Designing a minibinder against an NTF2-related export protein

A tryptophan on a strand of the target, lying beside a helix, was the most distinctive residue of this binding site. The target was the NTF2-related export protein from Flustrina, possibly a single domain of it, and the binder was a helical protein of 67 residues. All structures and outcomes here were computed predictions, untested by experiment.

Target sequence: MTALLLSEKENFKFSEASEAATQFSKIFYERYDGRRQDLEKLYMLDATLIWNGNSVSGAANICKYLAELPPSGNTKVECIDCQPLPDDLTEGRTSMVVNVMGVIRYATRKPQSVPFTETFIMTTQSSNAGSIVWKIAKDCFRLIE

Starting binder: MSESMRKVIEIMGKKGYGPKSAKELVKDLALFFTEEEAREELKEEGIFTDEEIDLIIKVVREYRERN

Structure prediction before any mutation:
Amino acid sequence: MTALLLSEKENFKFSEASEAATQFSKIFYERYDGRRQDLEKLYMLDATLIWNGNSVSGAANICKYLAELPPSGNTKVECIDCQPLPDDLTEGRTSMVVNVMGVIRYATRKPQSVPFTETFIMTTQSSNAGSIVWKIAKDCFRLIE
Amino acid sequence: MSESMRKVIEIMGKKGYGPKSAKELVKDLALFFTEEEAREELKEEGIFTDEEIDLIIKVVREYRERN
């Protein structure tokens, strides 16, 4: 009953968020596995990361931190859940929460494969030209060991 | 489908990519990258001329206007 009563407008918003979250995750883990220097563009300037309990602030610092972690490969995303956040909770910014579950591989550990979870809070930025792009505002990553 | 998007599909086809890849490229650039970042991304791919990059960016702008 409740899901069938969602407005057509709300349904499009969830559909758009789901597509964006899926495409973003593909880009993110491709870069994490092979192009970590290119992750900085995906973060807001003042983004924050919690990486297995370690706090990092600022897109440049985050990118440097991730680049110093052990090399990874063949990250497999097994599940993505996302939900748009109401405008009144985000001061009018279009935002979404993205939960990713999957398996990441590090050649230097045994076993190589380890489950992980990652949560992004993503929000949009407007440019002077009026373009709207998604960036990571908050990032929380946990290896499940 | 716009005339410009048809040209992007043709550009990508000459490089061995199908229409789905062309549409995904435009969508990804529009959603996650500013125009300056998108130009950098296309240049780093190493397979596009400056003229081709300008056309792709035009299509990205058109995508944003519709969505």
């Amino acid at each position: 009953m409740t899901a069938l009563l969602l407005s057509e407008k709300e349904n499009f918003k969830f559909s758009e968020a789901s597509e964006a979250a899926t495409q973003f995750s593909k880009i993110f883990y491709e870069r994490y596995d092979g192009r970590r220097q290119d992750l900085e563009k995906l973060y807001m300037l003042d983004a924050t990361l919690i990486w297995n309990g370690n706090s990092v602030s600022g897109a440049a610092n985050i990118c440097k931190y991730l680049a110093e972690l052990p090399p990874s490969g063949n990250t497999k995303v097994e599940c993505i859940d996302c939900q748009p956040l109401p405008d009144d909770l985000t001061e009018g910014r279009t935002s979404m929460v993205v939960n990713v579950m999957g398996v990441i591989r590090y050649a230097t550990r045994k076993p190589q494969s380890v489950p992980f979870t990652e949560t992004f809070i993503m929000t949009t930025q407007s440019s002077n030209a009026g373009s709207i792009v998604w960036k990571i505002a908050k990032d929380c990553f946990r290896l499940i060991e | 489908m716009s005339e410009s998007m048809r040209k992007v599909i043709e550009i990508m086809g000459k490089k061995g990519y199908g229409p789905k890849s062309a549409k995904e490229l435009v969508k990804d650039l529009a959603l996650f990258f500013t125009e300056e970042e998108a130009r950098e991304e296309l240049k780093e791919e190493g397979i596009f001329t400056d003229e081709e990059i300008d056309l792709i960016i035009k299509v990205v702008r058109e995508y944003r206007e519709r969505n």

At the start, the binder's second helix laid Leu31 and Phe32 against target Trp134, while glutamates on its third helix faced target Arg31, Arg35, Lys41 and Lys135. Each step made one or more replacements in the working design, the best binder up to that point.

1. The Asp28Ser variant was assessed first, and its predicted binding was stronger than that of the starting design. On the binder's second helix, Asp28 had hydrogen-bonded to target Gln23 and rested against target Ile27. Serine kept the hydrogen bond without that packing, and binder Leu31 gained contact with target Ala20. A small neutral hydroxyl was probably easier to accommodate beside a hydrophobic residue than a carboxylate. Ser28 entered the working design.

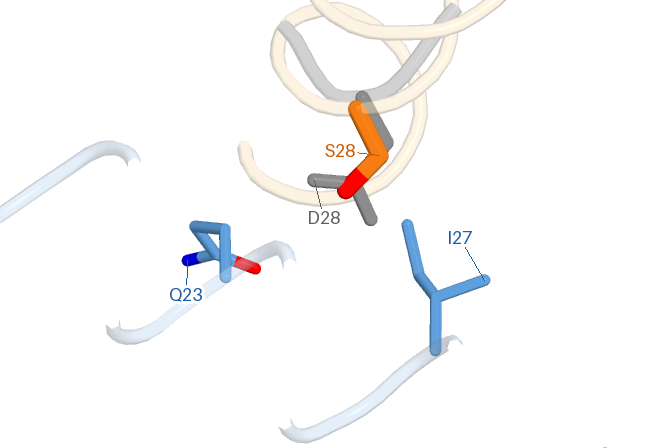
Binder Asp28Ser beside target Gln23 and Ile27, with the old side chain gray, the new one orange and target residues blue. Only one of the repeated predictions is pictured each time, with dashes for its possible hydrogen bonds; some don't hold up in repeat predictions, and the text doesn't count them.

2. Next came Ser4Thr, and predicted affinity was maintained. Neither serine nor threonine at this position on the binder's first helix made a lasting contact with the target, so the extra methyl group had nothing there to engage. Ser4 stayed.

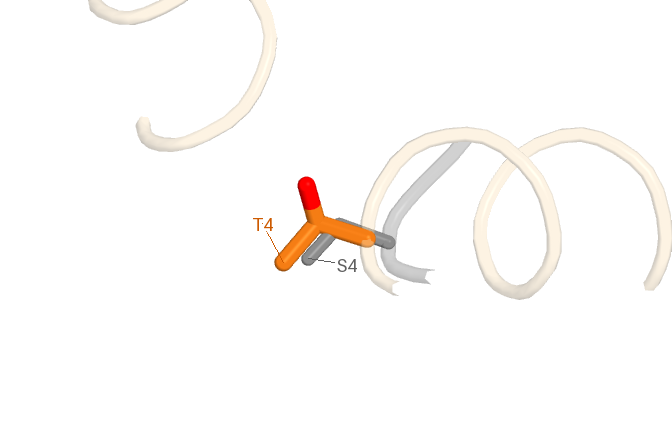
Binder Ser4Thr, with no target residue close enough to draw.

3. When Lys27Arg, Thr34Tyr and Glu40Val were made together, modelled affinity was roughly preserved. Binder Arg27 kept the salt bridge to target Glu19 and also engaged target Gln23. In the binder's loop, Thr34 had touched target Ser127, whereas tyrosine also reached target Ser126, Val133 and Lys135 and hydrogen-bonded to target Gln125. However, Val40 gave up a salt bridge to target Lys41, and binder Glu37 and Glu44 lost their contacts with that lysine too. Gains and losses may have cancelled, and none of the replacements was kept.

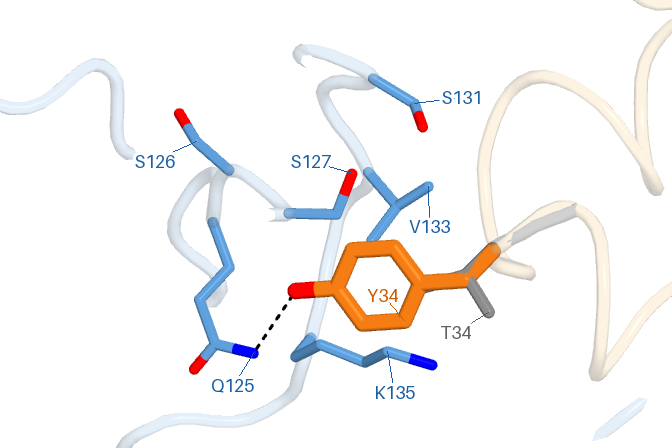
Binder Thr34Tyr with target Gln125, Ser126, Ser127, Ser131, Val133 and Lys135.

4. Benchmarked against the working design, Glu24Asp ranked about equally for predicted binding. Glu24, on the binder's second helix, had only grazed target Gln23 and Lys26, and the shorter aspartate grazed only the glutamine. Binder Lys20 also came near target Lys26, a pairing of like charges. The working design was unchanged.

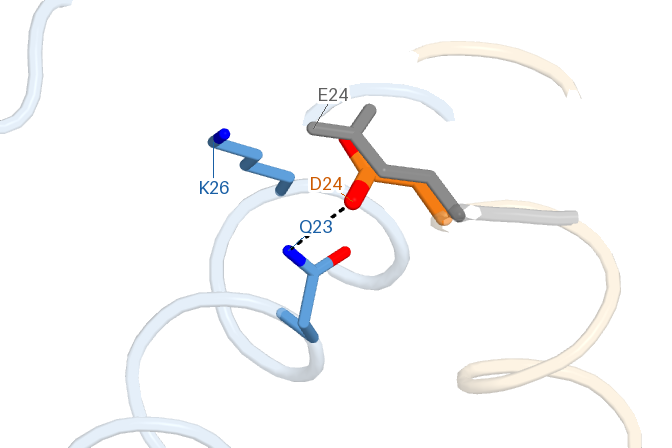
Binder Glu24Asp near target Gln23 and Lys26.

5. A binder carrying Glu24Asp, Leu25Thr and Leu31Tyr outperformed the working design in predicted binding. Tyr31 kept leucine's backbone hydrogen bond to target Trp134 and its packing on target Ala20, while the broader ring also covered target Glu19 and Gln23. Asp24 now hydrogen-bonded to target Gln23 and formed a salt bridge with target Lys26. Position 25 made no steady contact before or after. Nearby, binder Lys27 settled against target Gln23, and binder Phe32 traded target Ala20 for Met122. Since Asp24 alone had made little difference, the tyrosine was a plausible contributor, but it was never isolated. All three were carried forward.

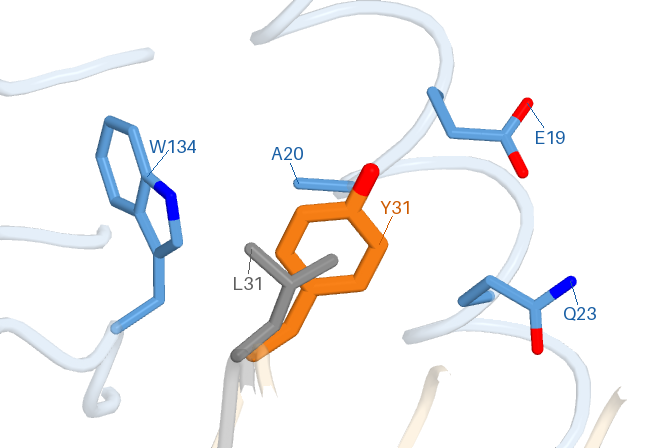
Binder Leu31Tyr with target Glu19, Ala20, Gln23 and Trp134.

6. The variant with Glu35Tyr and Glu45Leu was assessed next, and its predicted binding was weaker than the working design's. Both positions lay on the binder's third helix. Tyr35 packed against target Ser131, which the glutamate had only brushed, but Leu45 lost the salt bridge to target Arg35 and found no other partner. Removing a charge from this basic patch may have cost more than the ring supplied, although the two effects were not separated. Both glutamates stayed.

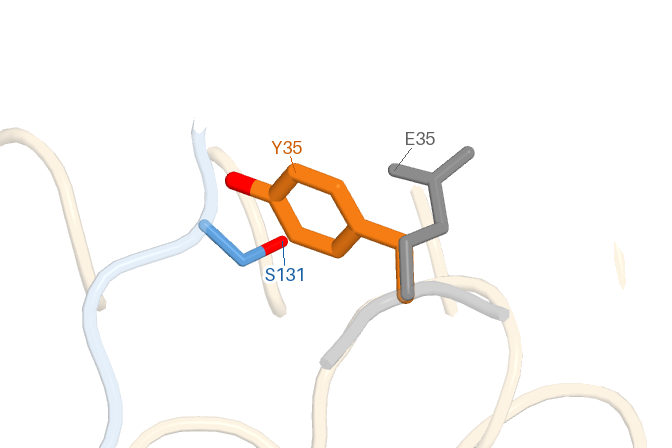
Binder Glu35Tyr beside target Ser131.

7. This step paired Thr34Tyr with Glu45Asp, and computed affinity held about level. Binder Tyr34 again spread across target Gln125, Ser126, Ser127, Val133 and Lys135. Asp45 retained the negative charge but, being shorter, scarcely reached target Arg35. As in step 3, the tyrosine's wider contact came alongside a lost salt bridge, so its own value remained uncertain. Neither replacement was adopted.

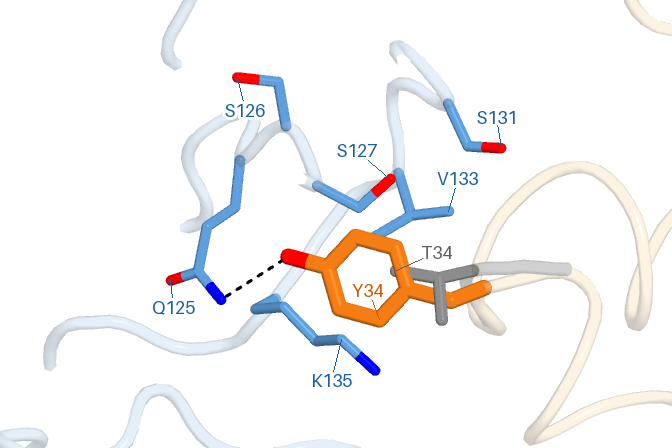
Binder Thr34Tyr alongside target Gln125, Ser126, Ser127, Val133 and Lys135.

8. When Ser4Thr was made again, now in the newer working design, predicted affinity was preserved. Binder position 4 still had no steady partner on the target, and the serine was retained.

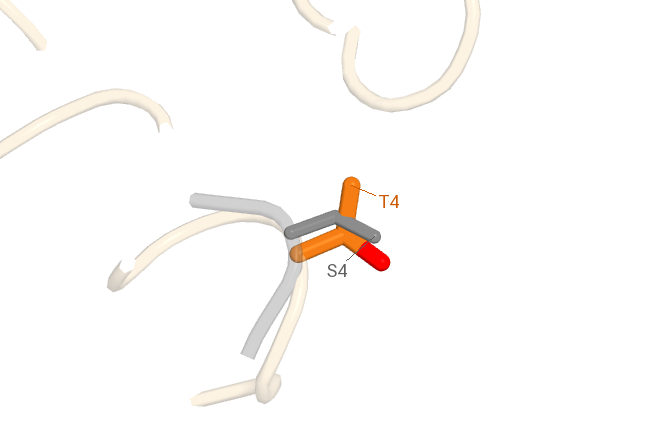
Binder Ser4Thr, with no target residue within drawing range.

9. Compared with the working design, the variant with Lys27Tyr, Phe32His and Glu40Trp ranked far lower for predicted binding. It could not be placed reliably on the target, so only the old contacts could be read. Binder Phe32 had sat among target Gln23, Phe24, Ile27, Met122 and Trp134, a largely hydrophobic pocket likely to suit polar histidine poorly. The other replacements removed the charges that had paired with target Glu19 and Lys41. Any of these could have contributed, and all were discarded.

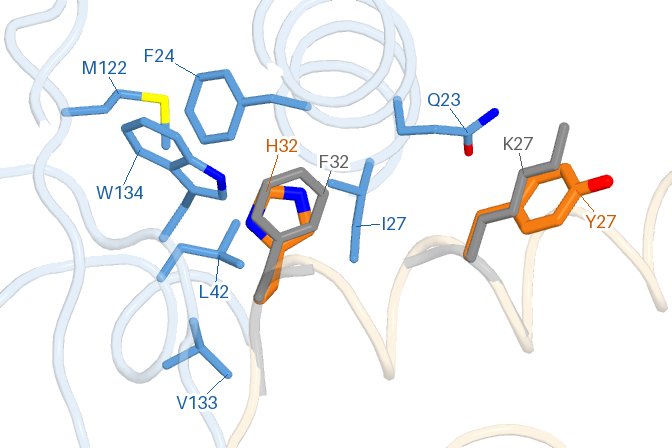
Binder Phe32His and Lys27Tyr laid onto the earlier design's pose, with target Gln23, Phe24, Ile27, Met122 and Trp134 among the residues drawn.

10. A binder carrying Arg61His roughly matched the working design in predicted binding. Neither side chain at this position on the binder's fourth helix held a contact with the target. Binder Glu37 regained its packing on target Lys41, without evident benefit, and Arg61 stayed.

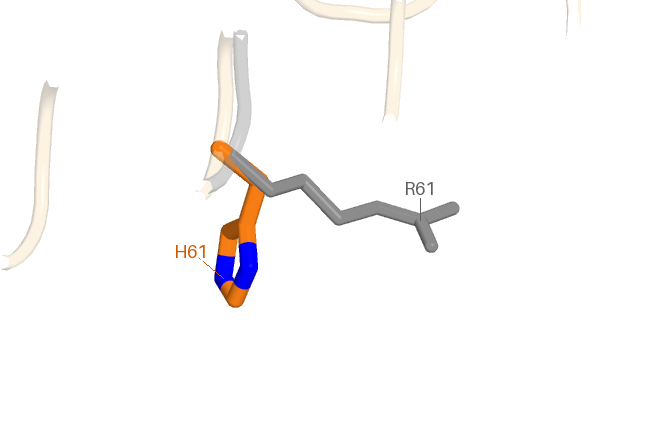
Binder Arg61His, with no target residue near enough to show.

11. The variant with Ser4Ile and Arg66Asn was assessed, and its predicted binding was on par with the working design's. Neither position, one in the binder's first helix and one in its tail, engaged the target steadily before or after. Elsewhere, binder Phe32 gained contact with target Ala20, and binder Arg64 left target Ser131. The pair was set aside.

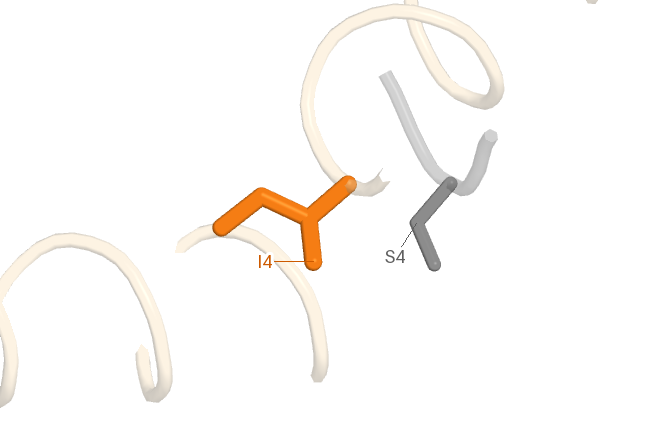
Binder Ser4Ile, with no target residue close enough to appear.

12. Next were Lys27Arg, Ala30Ile and Phe32Met, and predicted affinity worsened. Binder Arg27 kept the salt bridge to target Glu19, and Ile30, like alanine, only skimmed target Ile132 and Val133. Met32 preserved the backbone hydrogen bond to target Lys135 and the packing on target Phe24 and Trp134, but lost target Gln23, Ile27 and Met122. A slender, flexible chain seemed to fill the pocket less fully than a ring, though it could not be blamed alone. None was kept.

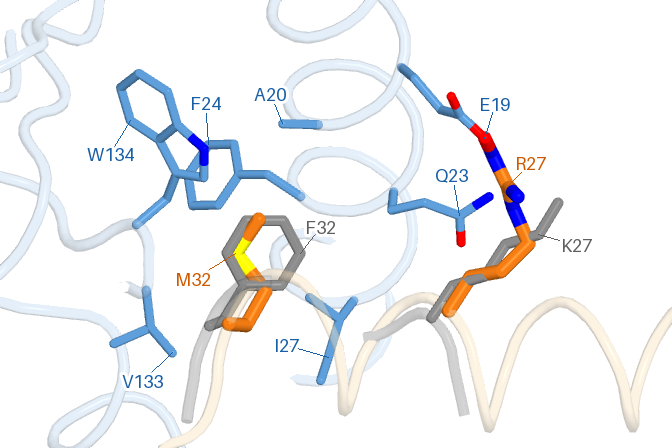
Binder Phe32Met and Lys27Arg with target Glu19, Gln23, Phe24, Ile27 and Trp134.

13. When Lys27Arg was made by itself, modelled affinity slipped. Binder Lys27 had formed a salt bridge with target Glu19 while lying against target Gln23. Arginine kept the bridge but packed on the glutamate instead. That shift was an incomplete explanation, because arginine had touched Gln23 in both the neutral step 3 and the weaker step 12. The result did suggest that arginine shared in the loss at step 12. Lys27 stayed.

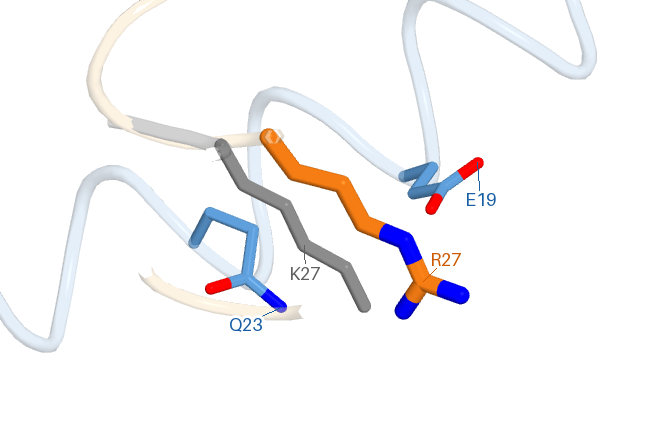
Binder Lys27Arg with target Glu19 and Gln23.

14. Set against the working design, the variant with Pro19Ala, Lys43Arg and Val59Ala ranked about equally for predicted binding. These positions, on the binder's second, third and fourth helices, had no stable target contacts in either form. Binder Tyr31 added packing on target Trp134 to no apparent advantage, and the working design stood.

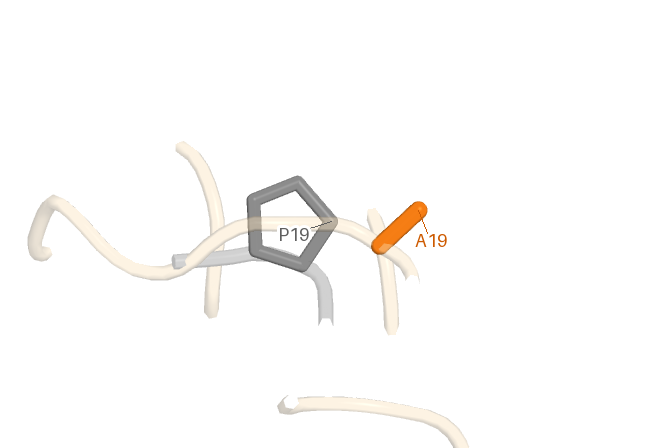
Binder Pro19Ala, with no target residue close enough to draw.

15. A binder carrying Ser28Ile and Phe32Trp fell far short of the working design in predicted binding. Ile28 pressed on target Gln23 and Ile27, which serine had only lightly touched in the working design. Trp32 kept target Phe24, Met122 and Trp134 and gained Ala20, but lost Gln23 and Ile27. The binder shifted, breaking the salt bridge from its Asp24 to target Lys26 and pulling its Lys27 off target Gln23 and its Tyr31 off target Glu19. The combined bulk had probably displaced the helix. Both replacements were dropped.

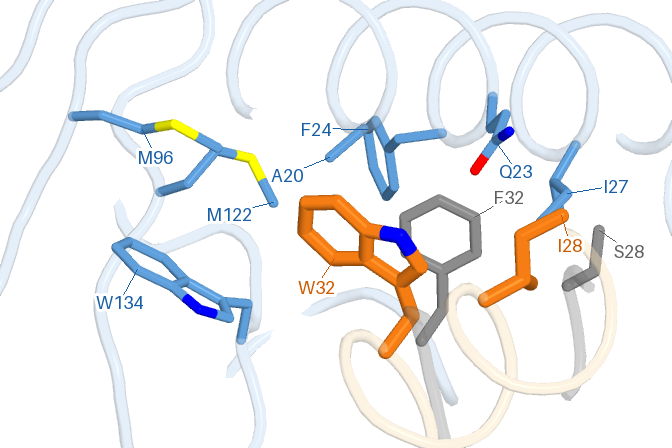
Binder Phe32Trp and Ser28Ile with target Ala20, Gln23, Phe24, Ile27, Met122 and Trp134.

16. The variant with Asp24Ser, Glu37Ala and Tyr63Ile was assessed, and its predicted binding was far weaker than the working design's. Binder Ser24 still hydrogen-bonded to target Gln23 but lost the salt bridge to target Lys26, and Ala37 lost the one to target Lys135. Ile63 gave up tyrosine's faint contact with target Glu19, while binder Phe32 slipped off target Met122. The missing charge pairs on either side of the pocket were a likely cause, though no replacement was isolated. The variant was not retained.

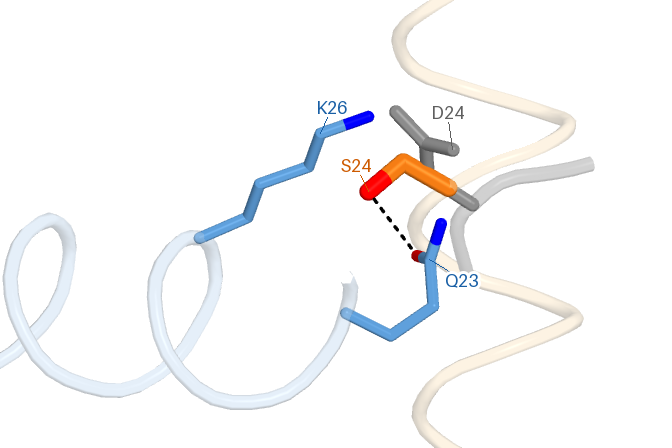
Binder Asp24Ser near target Gln23 and Lys26.

17. This step combined Ile11Met and Lys20Glu, and predicted affinity improved. Position 11, on the binder's first helix, made no steady target contact either way. Binder Lys20 had lain near target Lys26, and glutamate removed that like-charge pairing without forming a lasting contact of its own. The binder's far end also engaged: Tyr63 hydrogen-bonded to target Glu19, Arg66 formed a salt bridge with target Glu16, and Asn67 packed on target Phe12. Relief of repulsion was a reasonable inference, but a contribution from Met11 could not be excluded. Both were carried forward.

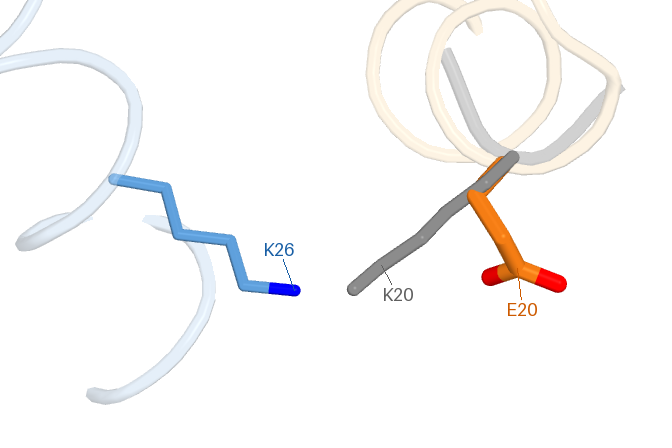
Binder Lys20Glu with target Lys26.

The design from step 17 was the best overall. It carried Ile11Met, Lys20Glu, Glu24Asp, Leu25Thr, Asp28Ser and Leu31Tyr, had a confidently modelled interface, and was predicted to bind far better than the starting design.

Final binder: MSESMRKVIEMMGKKGYGPESAKDTVKSLAYFFTEEEAREELKEEGIFTDEEIDLIIKVVREYRERN

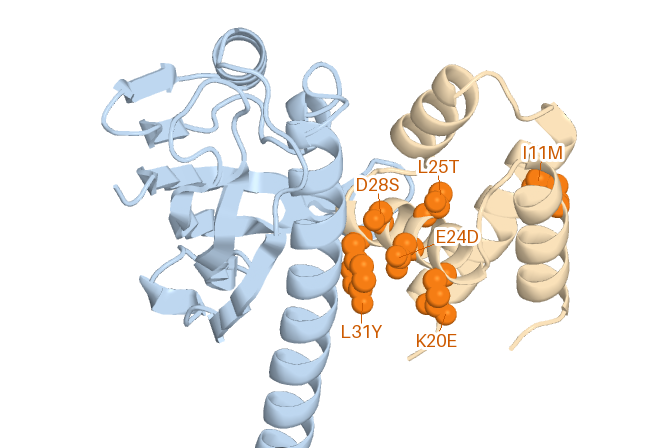
The whole final complex, with the target pale blue, the binder pale orange and the side chains that differ from the start as orange spheres.

At the centre of the site, the predictions favored phenylalanine at binder position 32, in the pocket formed by target Gln23, Phe24, Ile27, Met122 and Trp134. Around it, the best design had tyrosine at 31 across the target helix, a small hydroxyl at 28, lysine rather than arginine at 27, and Phe33 against target Ile27, Lys41 and Leu42. Backbone hydrogen bonds from binder positions 31 and 32 reached the target strand at Trp134 and Lys135.

At the rim, the predictions favored complementary charge: binder Asp24 for target Lys26, binder Glu37 for target Lys135, and binder glutamates 40, 41, 44 and 45 for target Arg31, Arg35 and Lys41. Binder Arg66 ended up paired with target Glu16 and Glu19. The changes to avoid, judged mostly from combined replacements, were exchanging Phe32, adding bulk at 28 and 32 together, stripping acids from the rim, and leaving a positive charge at binder position 20 near target Lys26.